# A helical minibinder against a Bacillus nucleotidyltransferase family protein

The target, a nucleotidyltransferase family protein from an unclassified Bacillus, possibly one domain of it: MSIEFIQALYDQSCPLPENPNDYQSVLEDIEYFQLSATVYHLLKQQGRPKQTPDFFQNRLQQEYQQVFYNNLYIKNQLNLILDTFETNGIPTIPLAETYFGHFSARRTTDIDLLIRKDDMEKAVECVKSLGYTIERNYAPYMYHYTFSRMIPHSPVPLTIDYIGIFLKKYIKS

The starting binder, 76 residues long: SKEKLEYANAINKLNAARVELQIGEVEAYMKEDTSGLSDAQKEARKKRSEAYLAKLKAELKEIEEKIKEQEEAIAQ

The binder's first helix lies along a helical, largely hydrophobic face of the target that includes Ile6, Tyr10, Phe33, Leu35, Thr38 and Leu42, with acidic Asp29 alongside. It continues toward the target's mostly loop-like stretch from Ala96 to Ala105, which the second helix also touches.

Every structure and binding effect described here is computed, not measured. Each step makes one or more replacements in the baseline, the best design so far, and is compared with it.

## 1. Y7E/R48K

With Y7E/R48K, the design is predicted to bind worse, and the baseline stays. In the first helix, Tyr7 hydrogen-bonds to the target's Asp29 and packs against both it and Phe33. Glu7 gives this up for the target's Met1, and the pose shifts. In the second helix, Lys48 meets the target's Leu95, where Arg48 only grazed Tyr99 and Phe100. Trading a ring for a carboxylate near Asp29 is a plausible cost, though the two effects cannot be separated.

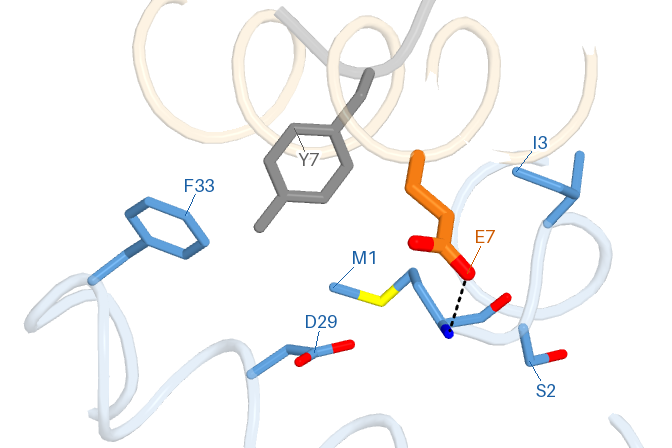
Y7E with the target's Met1, Asp29 and Phe33, with the old side chain in gray, the new one in orange and target residues in blue. Throughout, dashed lines are the polar contacts of just the one model drawn; the description keeps to bonds found in a majority of the models.

## 2. I11F

The predicted effect of I11F is negative, so it is dropped. Ile11, in the first helix, rests on the target's Phe33, while Phe11 also reaches Ile6, Asp29, Ile30 and Leu35. The pose shifts, and the binder's distant Tyr29 loses its hydrogen bond to the target's Tyr99. The ring may be too bulky to fit without displacing the helix, so touching more residues need not mean a better fit.

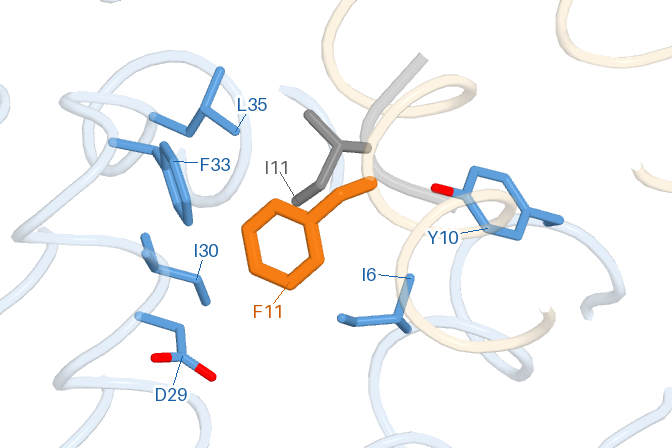
I11F among the target's Ile6, Asp29, Ile30, Phe33 and Leu35.

## 3. K13Y/Y52L

K13Y/Y52L is predicted to bind far worse and is discarded. In the baseline, Lys13 of the first helix lies against the target's Tyr10. Tyr52 of the second packs against the target's Ala96, Glu97 and Phe100 and hydrogen-bonds to His102. Leucine can supply neither that bond nor a flat ring, which may matter. However, the variant cannot be placed reliably on the target, so its contacts are unknown and either replacement could be responsible.

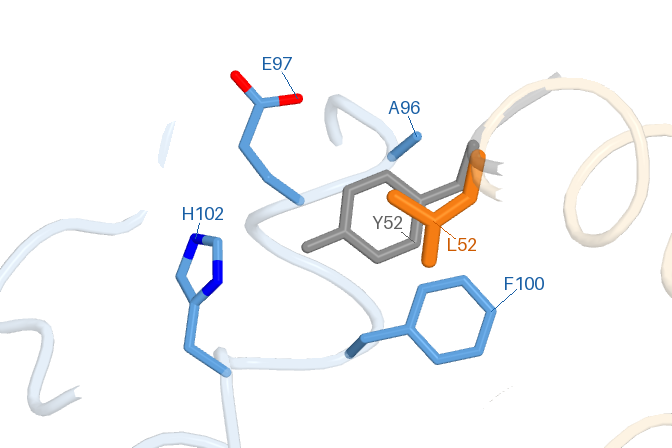
Y52L, with the variant laid onto the baseline's pose, beside the target's Ala96, Glu97, Phe100 and His102.

## 4. Y7F/N15F

The Y7F/N15F design is predicted to bind better and becomes the baseline. Phe7 lacks tyrosine's hydrogen bond to the target's Asp29, but still packs against Asp29 and Phe33 and adds Ser2 and Ile3. Two turns along, Asn15 only brushed the target's Leu35, whereas Phe15 covers both Leu35 and Phe33. The pose shifts, and the binder's Arg18 gains a hydrogen bond to the backbone of the target's Gln34.

Burying more hydrophobic surface around Phe33 is a likely explanation, although neither replacement can take the credit alone. The hydroxyl at position 7 appears dispensable in this pairing.

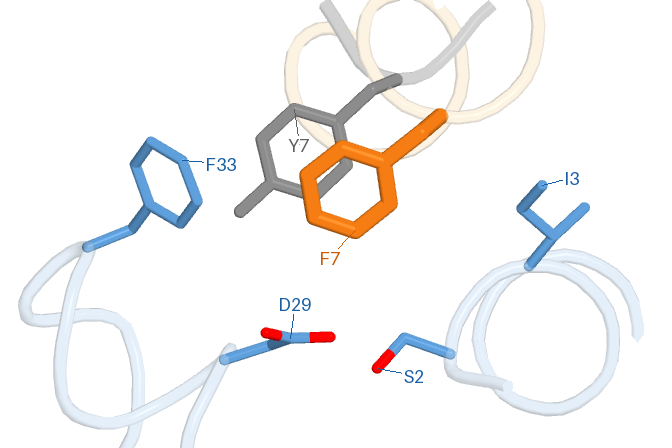
Y7F beside the target's Ser2, Ile3, Asp29 and Phe33.

## 5. E3Q

E3Q leaves predicted binding about the same and is not kept. Near the binder's N-terminus, glutamate and glutamine alike only skim the target's Ile3. The charge seems to matter little this far out on the rim.

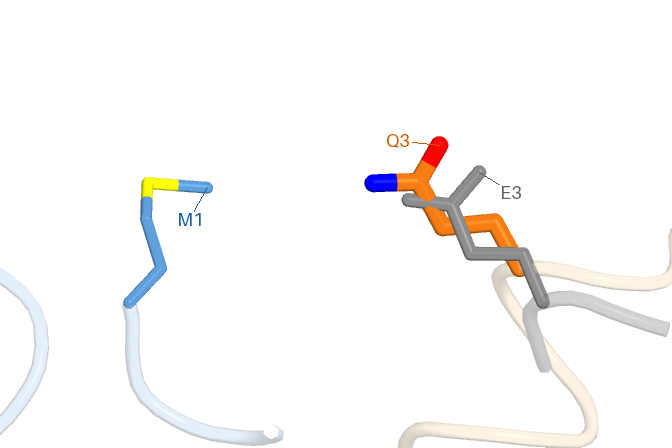
E3Q near the target's Met1.

## 6. N9H/K13H

For N9H/K13H the predicted effect is positive, and both replacements are carried forward. Asn9 has no steady partner, and His9 just reaches the target's Tyr10. One turn along the first helix, His13 packs against Tyr10 as Lys13 did, though without its backbone hydrogen bond. The binder's Leu14 also loses touch with the target's Val39. An imidazole may suit the tyrosine ring better than a flexible lysine, but the contacts do not clearly explain the gain or assign it to either histidine.

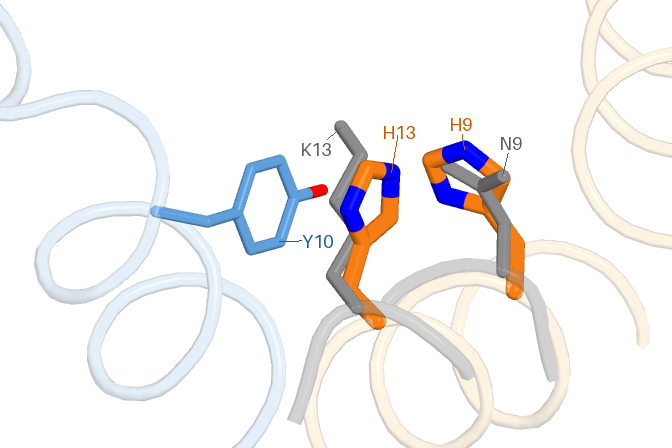
N9H/K13H beside the target's Tyr10.

## 7. H13N/A40V

H13N/A40V is predicted to bind worse, leaving the baseline in place. Asn13 still touches the target's Tyr10, but has no ring to offer it. In the second helix, Val40 packs against the target's Ile171, where Ala40 barely reached Leu167 and Tyr170. The binder's Val26, Tyr29 and Arg45 lose their contacts with the target's Ala96, Pro94 and Ile93, respectively. The cost could come from the smaller side chain at 13, from valine unsettling the far end of the interface, or from both.

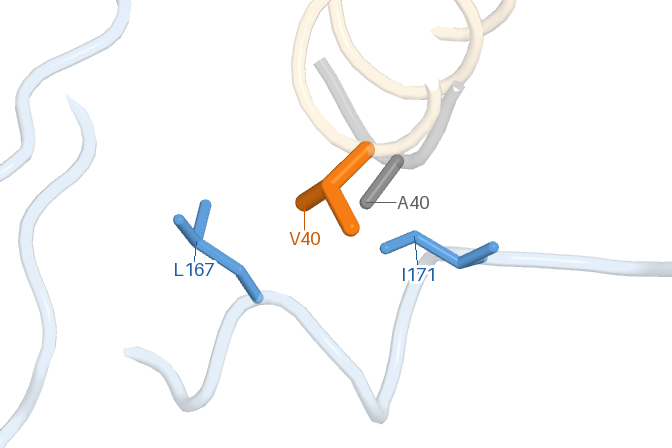
A40V, with the old binder laid onto the new pose, near the target's Leu167 and Ile171.

## 8. L21F

L21F makes no clear difference to predicted binding, so leucine stays. Midway along the first helix, Leu21 packs against the target's His41, and Phe21 extends this to Thr38 and Leu42. There appears to be room for a ring here, but little reward for it.

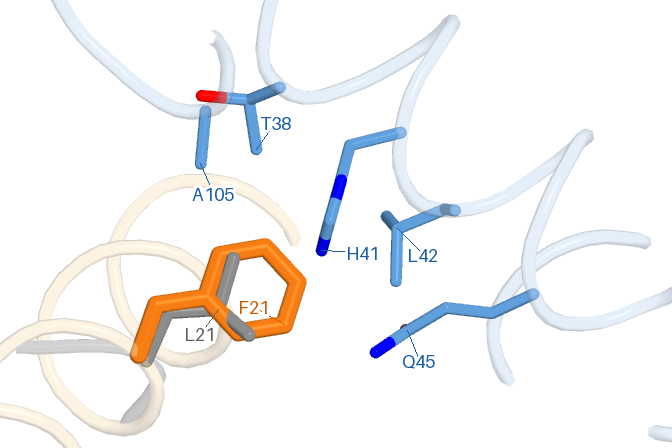
L21F beside the target's Thr38, His41 and Leu42.

## 9. Y29V/S49V

The predicted effect of Y29V/S49V is neutral, and the baseline is unchanged. Late in the first helix, Tyr29 now hydrogen-bonds to the backbone of the target's Pro94 and packs against Ala96 and Tyr99. Val29 exchanges these for the target's Phe100. Val49 in the second helix joins it there, whereas Ser49 only grazed the target's Ala96. The binder's Lys55 gains a salt bridge to the target's Glu97 while other contacts slip away, so gains and losses may cancel.

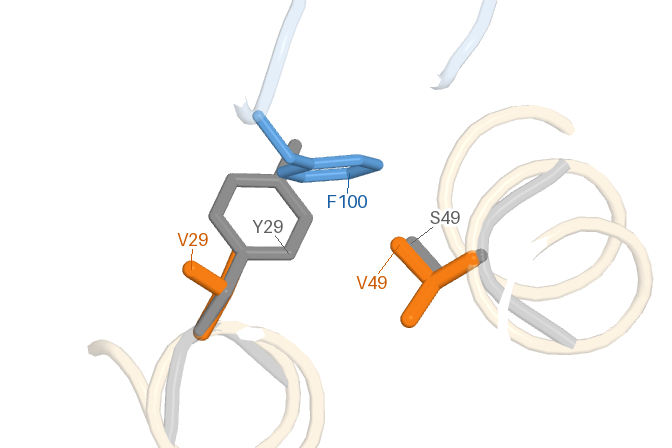
Y29V/S49V, with the old binder laid onto the new pose, beside the target's Phe100.

## 10. L14M

With L14M the design is predicted to bind worse, and the replacement is rejected. Leu14 sits in the first helix against the target's Ile6 and Leu35. The longer methionine also reaches Leu9 and Leu42, but the pose shifts. The binder's Phe7, Ile11 and Arg18 lose contacts with the target's Asp29, Phe33 and Gln34, respectively. As at position 11, a longer reach seems to come at the expense of neighboring contacts.

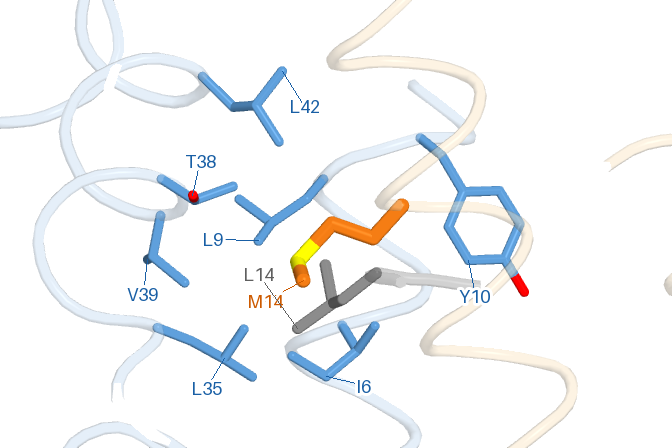
L14M among the target's Ile6, Leu9, Leu35 and Leu42.

## 11. Y29E

The predicted effect of Y29E is positive, making this the new baseline. Tyrosine's contacts with the target's Pro94 and Ala96 go, while Glu29 stays against Tyr99 and hydrogen-bonds to it. As the pose shifts, the binder's Glu25 bonds to the backbone of the target's His102, and its Ala40 meets the target's Glu86. The binder's Arg18 also leaves the target's like-charged Arg106.

A carboxylate is a good partner for a tyrosine hydroxyl. The replacement stands alone here, but the gain may owe as much to the reseating as to that bond.

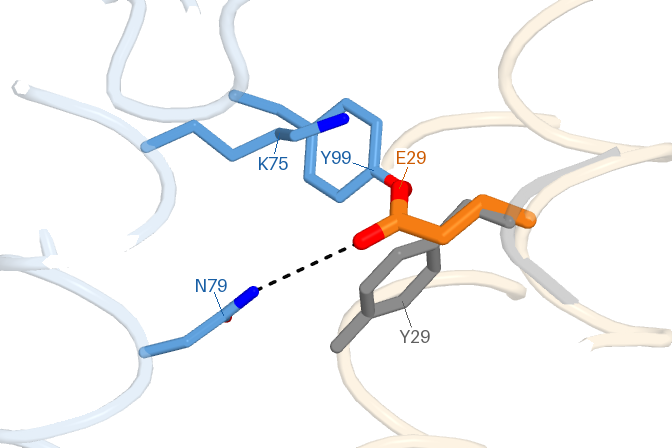
Y29E, with the old binder laid onto the new pose, near the target's Lys75, Asn79 and Tyr99.

## 12. L21F

On the new baseline, L21F again leaves predicted binding about level and is not adopted. Leu21 now packs against the target's Thr38, His41 and Phe103, and the ring adds Leu42 and Gln45. A similar result in two backgrounds suggests that leucine already provides the useful hydrophobic contact.

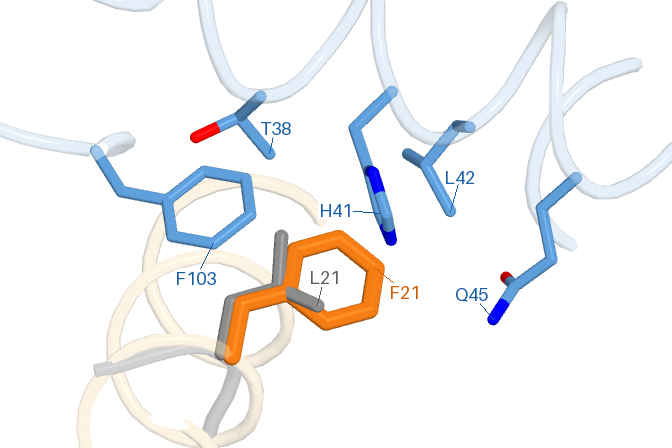
L21F among the target's Thr38, His41, Leu42, Gln45 and Phe103.

## 13. K66E

Predicted binding is essentially unchanged by K66E, so the baseline stands. Neither side chain at this second-helix position makes steady contact with the target, which probably explains why reversing the charge is tolerated. Elsewhere, the binder's Glu25 takes over from Glu29 in bonding to the target's Tyr99, suggesting that this tyrosine can accept either partner.

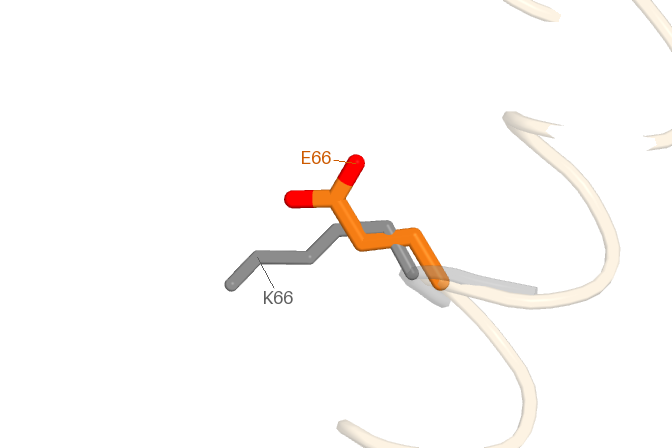
K66E, with no target residue close enough to be drawn.

## 14. R18Q/Y52R

R18Q/Y52R has a strongly negative predicted effect and is set aside. In the first helix, Arg18 lies across the target's Leu35 and Thr38 and bonds to the Gln34 backbone. The shorter Gln18 keeps only Thr38, to which it hydrogen-bonds. Tyr52 now packs against the target's Tyr99 and bonds to its backbone, while Arg52 hardly reaches Tyr99 or Ala96. The binder's Ala40 and Gln41 also leave the target's Glu86. Both helices lose contacts at once, which may explain the size of the drop.

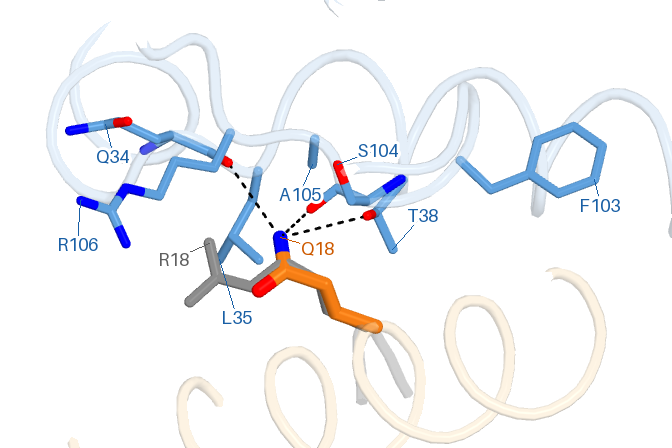
R18Q near the target's Gln34, Leu35, Thr38 and Arg106.

## 15. A10V

The A10V design is predicted to bind about as well as the baseline, and alanine is retained. In the first helix, Ala10 touches the target's Ile6, and valine adds Ile3, Gln7 and Tyr10. The position seems able to take a slightly larger hydrophobic group without profiting from it.

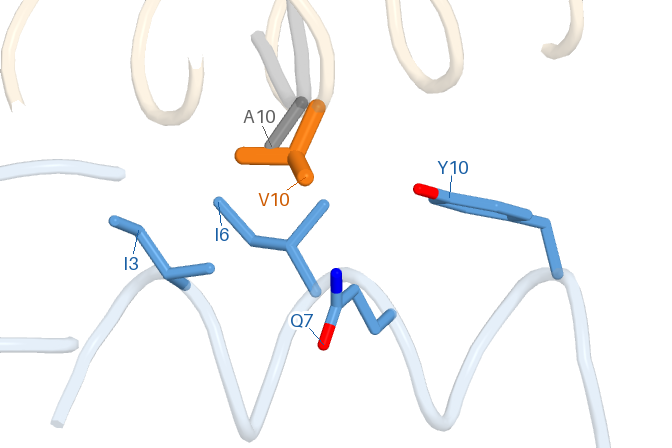
A10V beside the target's Ile3, Ile6, Gln7 and Tyr10.

## 16. E3R/Y52R

For E3R/Y52R the predicted effect is neutral, and neither replacement is kept. Arg3 remains peripheral, brushing the target's Met1 and Ile3. Arg52 loses tyrosine's backbone hydrogen bond but this time packs against the target's Tyr99. Since arginine can be tolerated at 52, the large loss in step 14 probably involves R18Q, alone or in combination with Y52R.

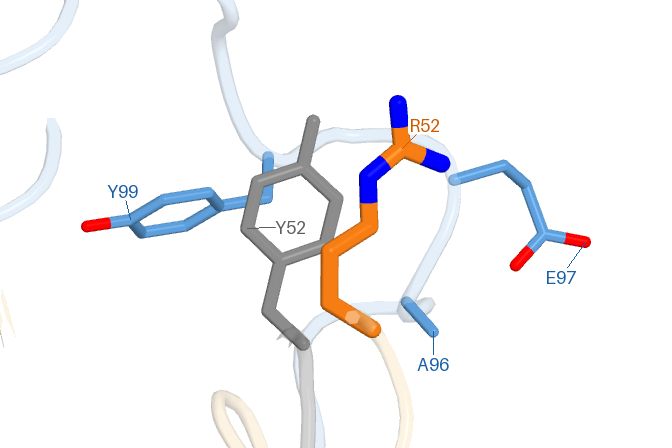
Y52R beside the target's Ala96, Glu97 and Tyr99.

## The best design and what the target asks for

The best design comes from step 11. It carries Y7F/N9H/K13H/N15F/Y29E, has a confidently modelled interface and is predicted to bind far better than the starting binder.

Its sequence: SKEKLEFAHAINHLFAARVELQIGEVEAEMKEDTSGLSDAQKEARKKRSEAYLAKLKAELKEIEEKIKEQEEAIAQ

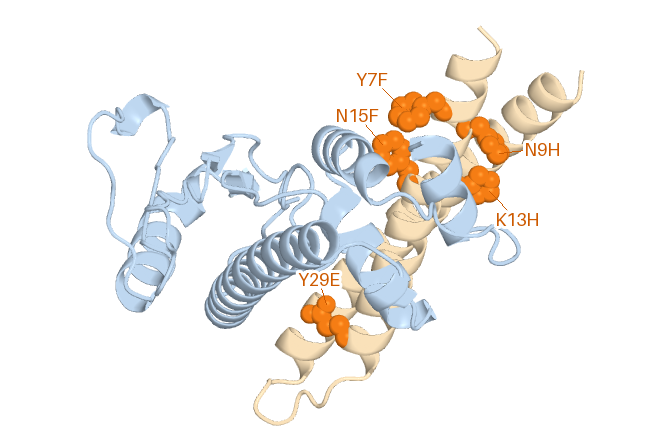
The whole final complex, with the target in pale blue, the binder in pale orange and the side chains that differ from the start as orange spheres.

The predictions favor a closely fitted hydrophobic face on the binder's first helix. Phe7 and Phe15, introduced together, flank Ile11 on the target's Phe33, while Leu14 covers the target's Ile6 and Leu35. Small side chains suffice at binder position 10, as does leucine at 21. Beside the target's Tyr10, the favored combination is histidine at binder positions 9 and 13.

Farther along, the predictions favor polar partners. The binder's long Arg18 reaches the backbone of the target's Gln34, and its Glu25 and Glu29 bond to the target's His102 backbone and Tyr99. On the second helix, Gln41 bonds to the target's Asp83 and Thr87, and Arg45 and Arg48 form salt bridges with Asp83, though none of these is tested alone. Binder position 52 appears to want a side chain that can lie against the target's Tyr99, as tyrosine does and arginine sometimes can.

The clearest things to avoid are phenylalanine at binder position 11 and methionine at 14, each of which shifts the pose and weakens predicted binding. Glutamate at 7, glutamine at 18, leucine at 52, tyrosine or asparagine at 13, valine at 40 and lysine at 48 are suspect, but appear only in paired replacements. Changing the charge at the outlying positions 3 and 66 offers no predicted benefit.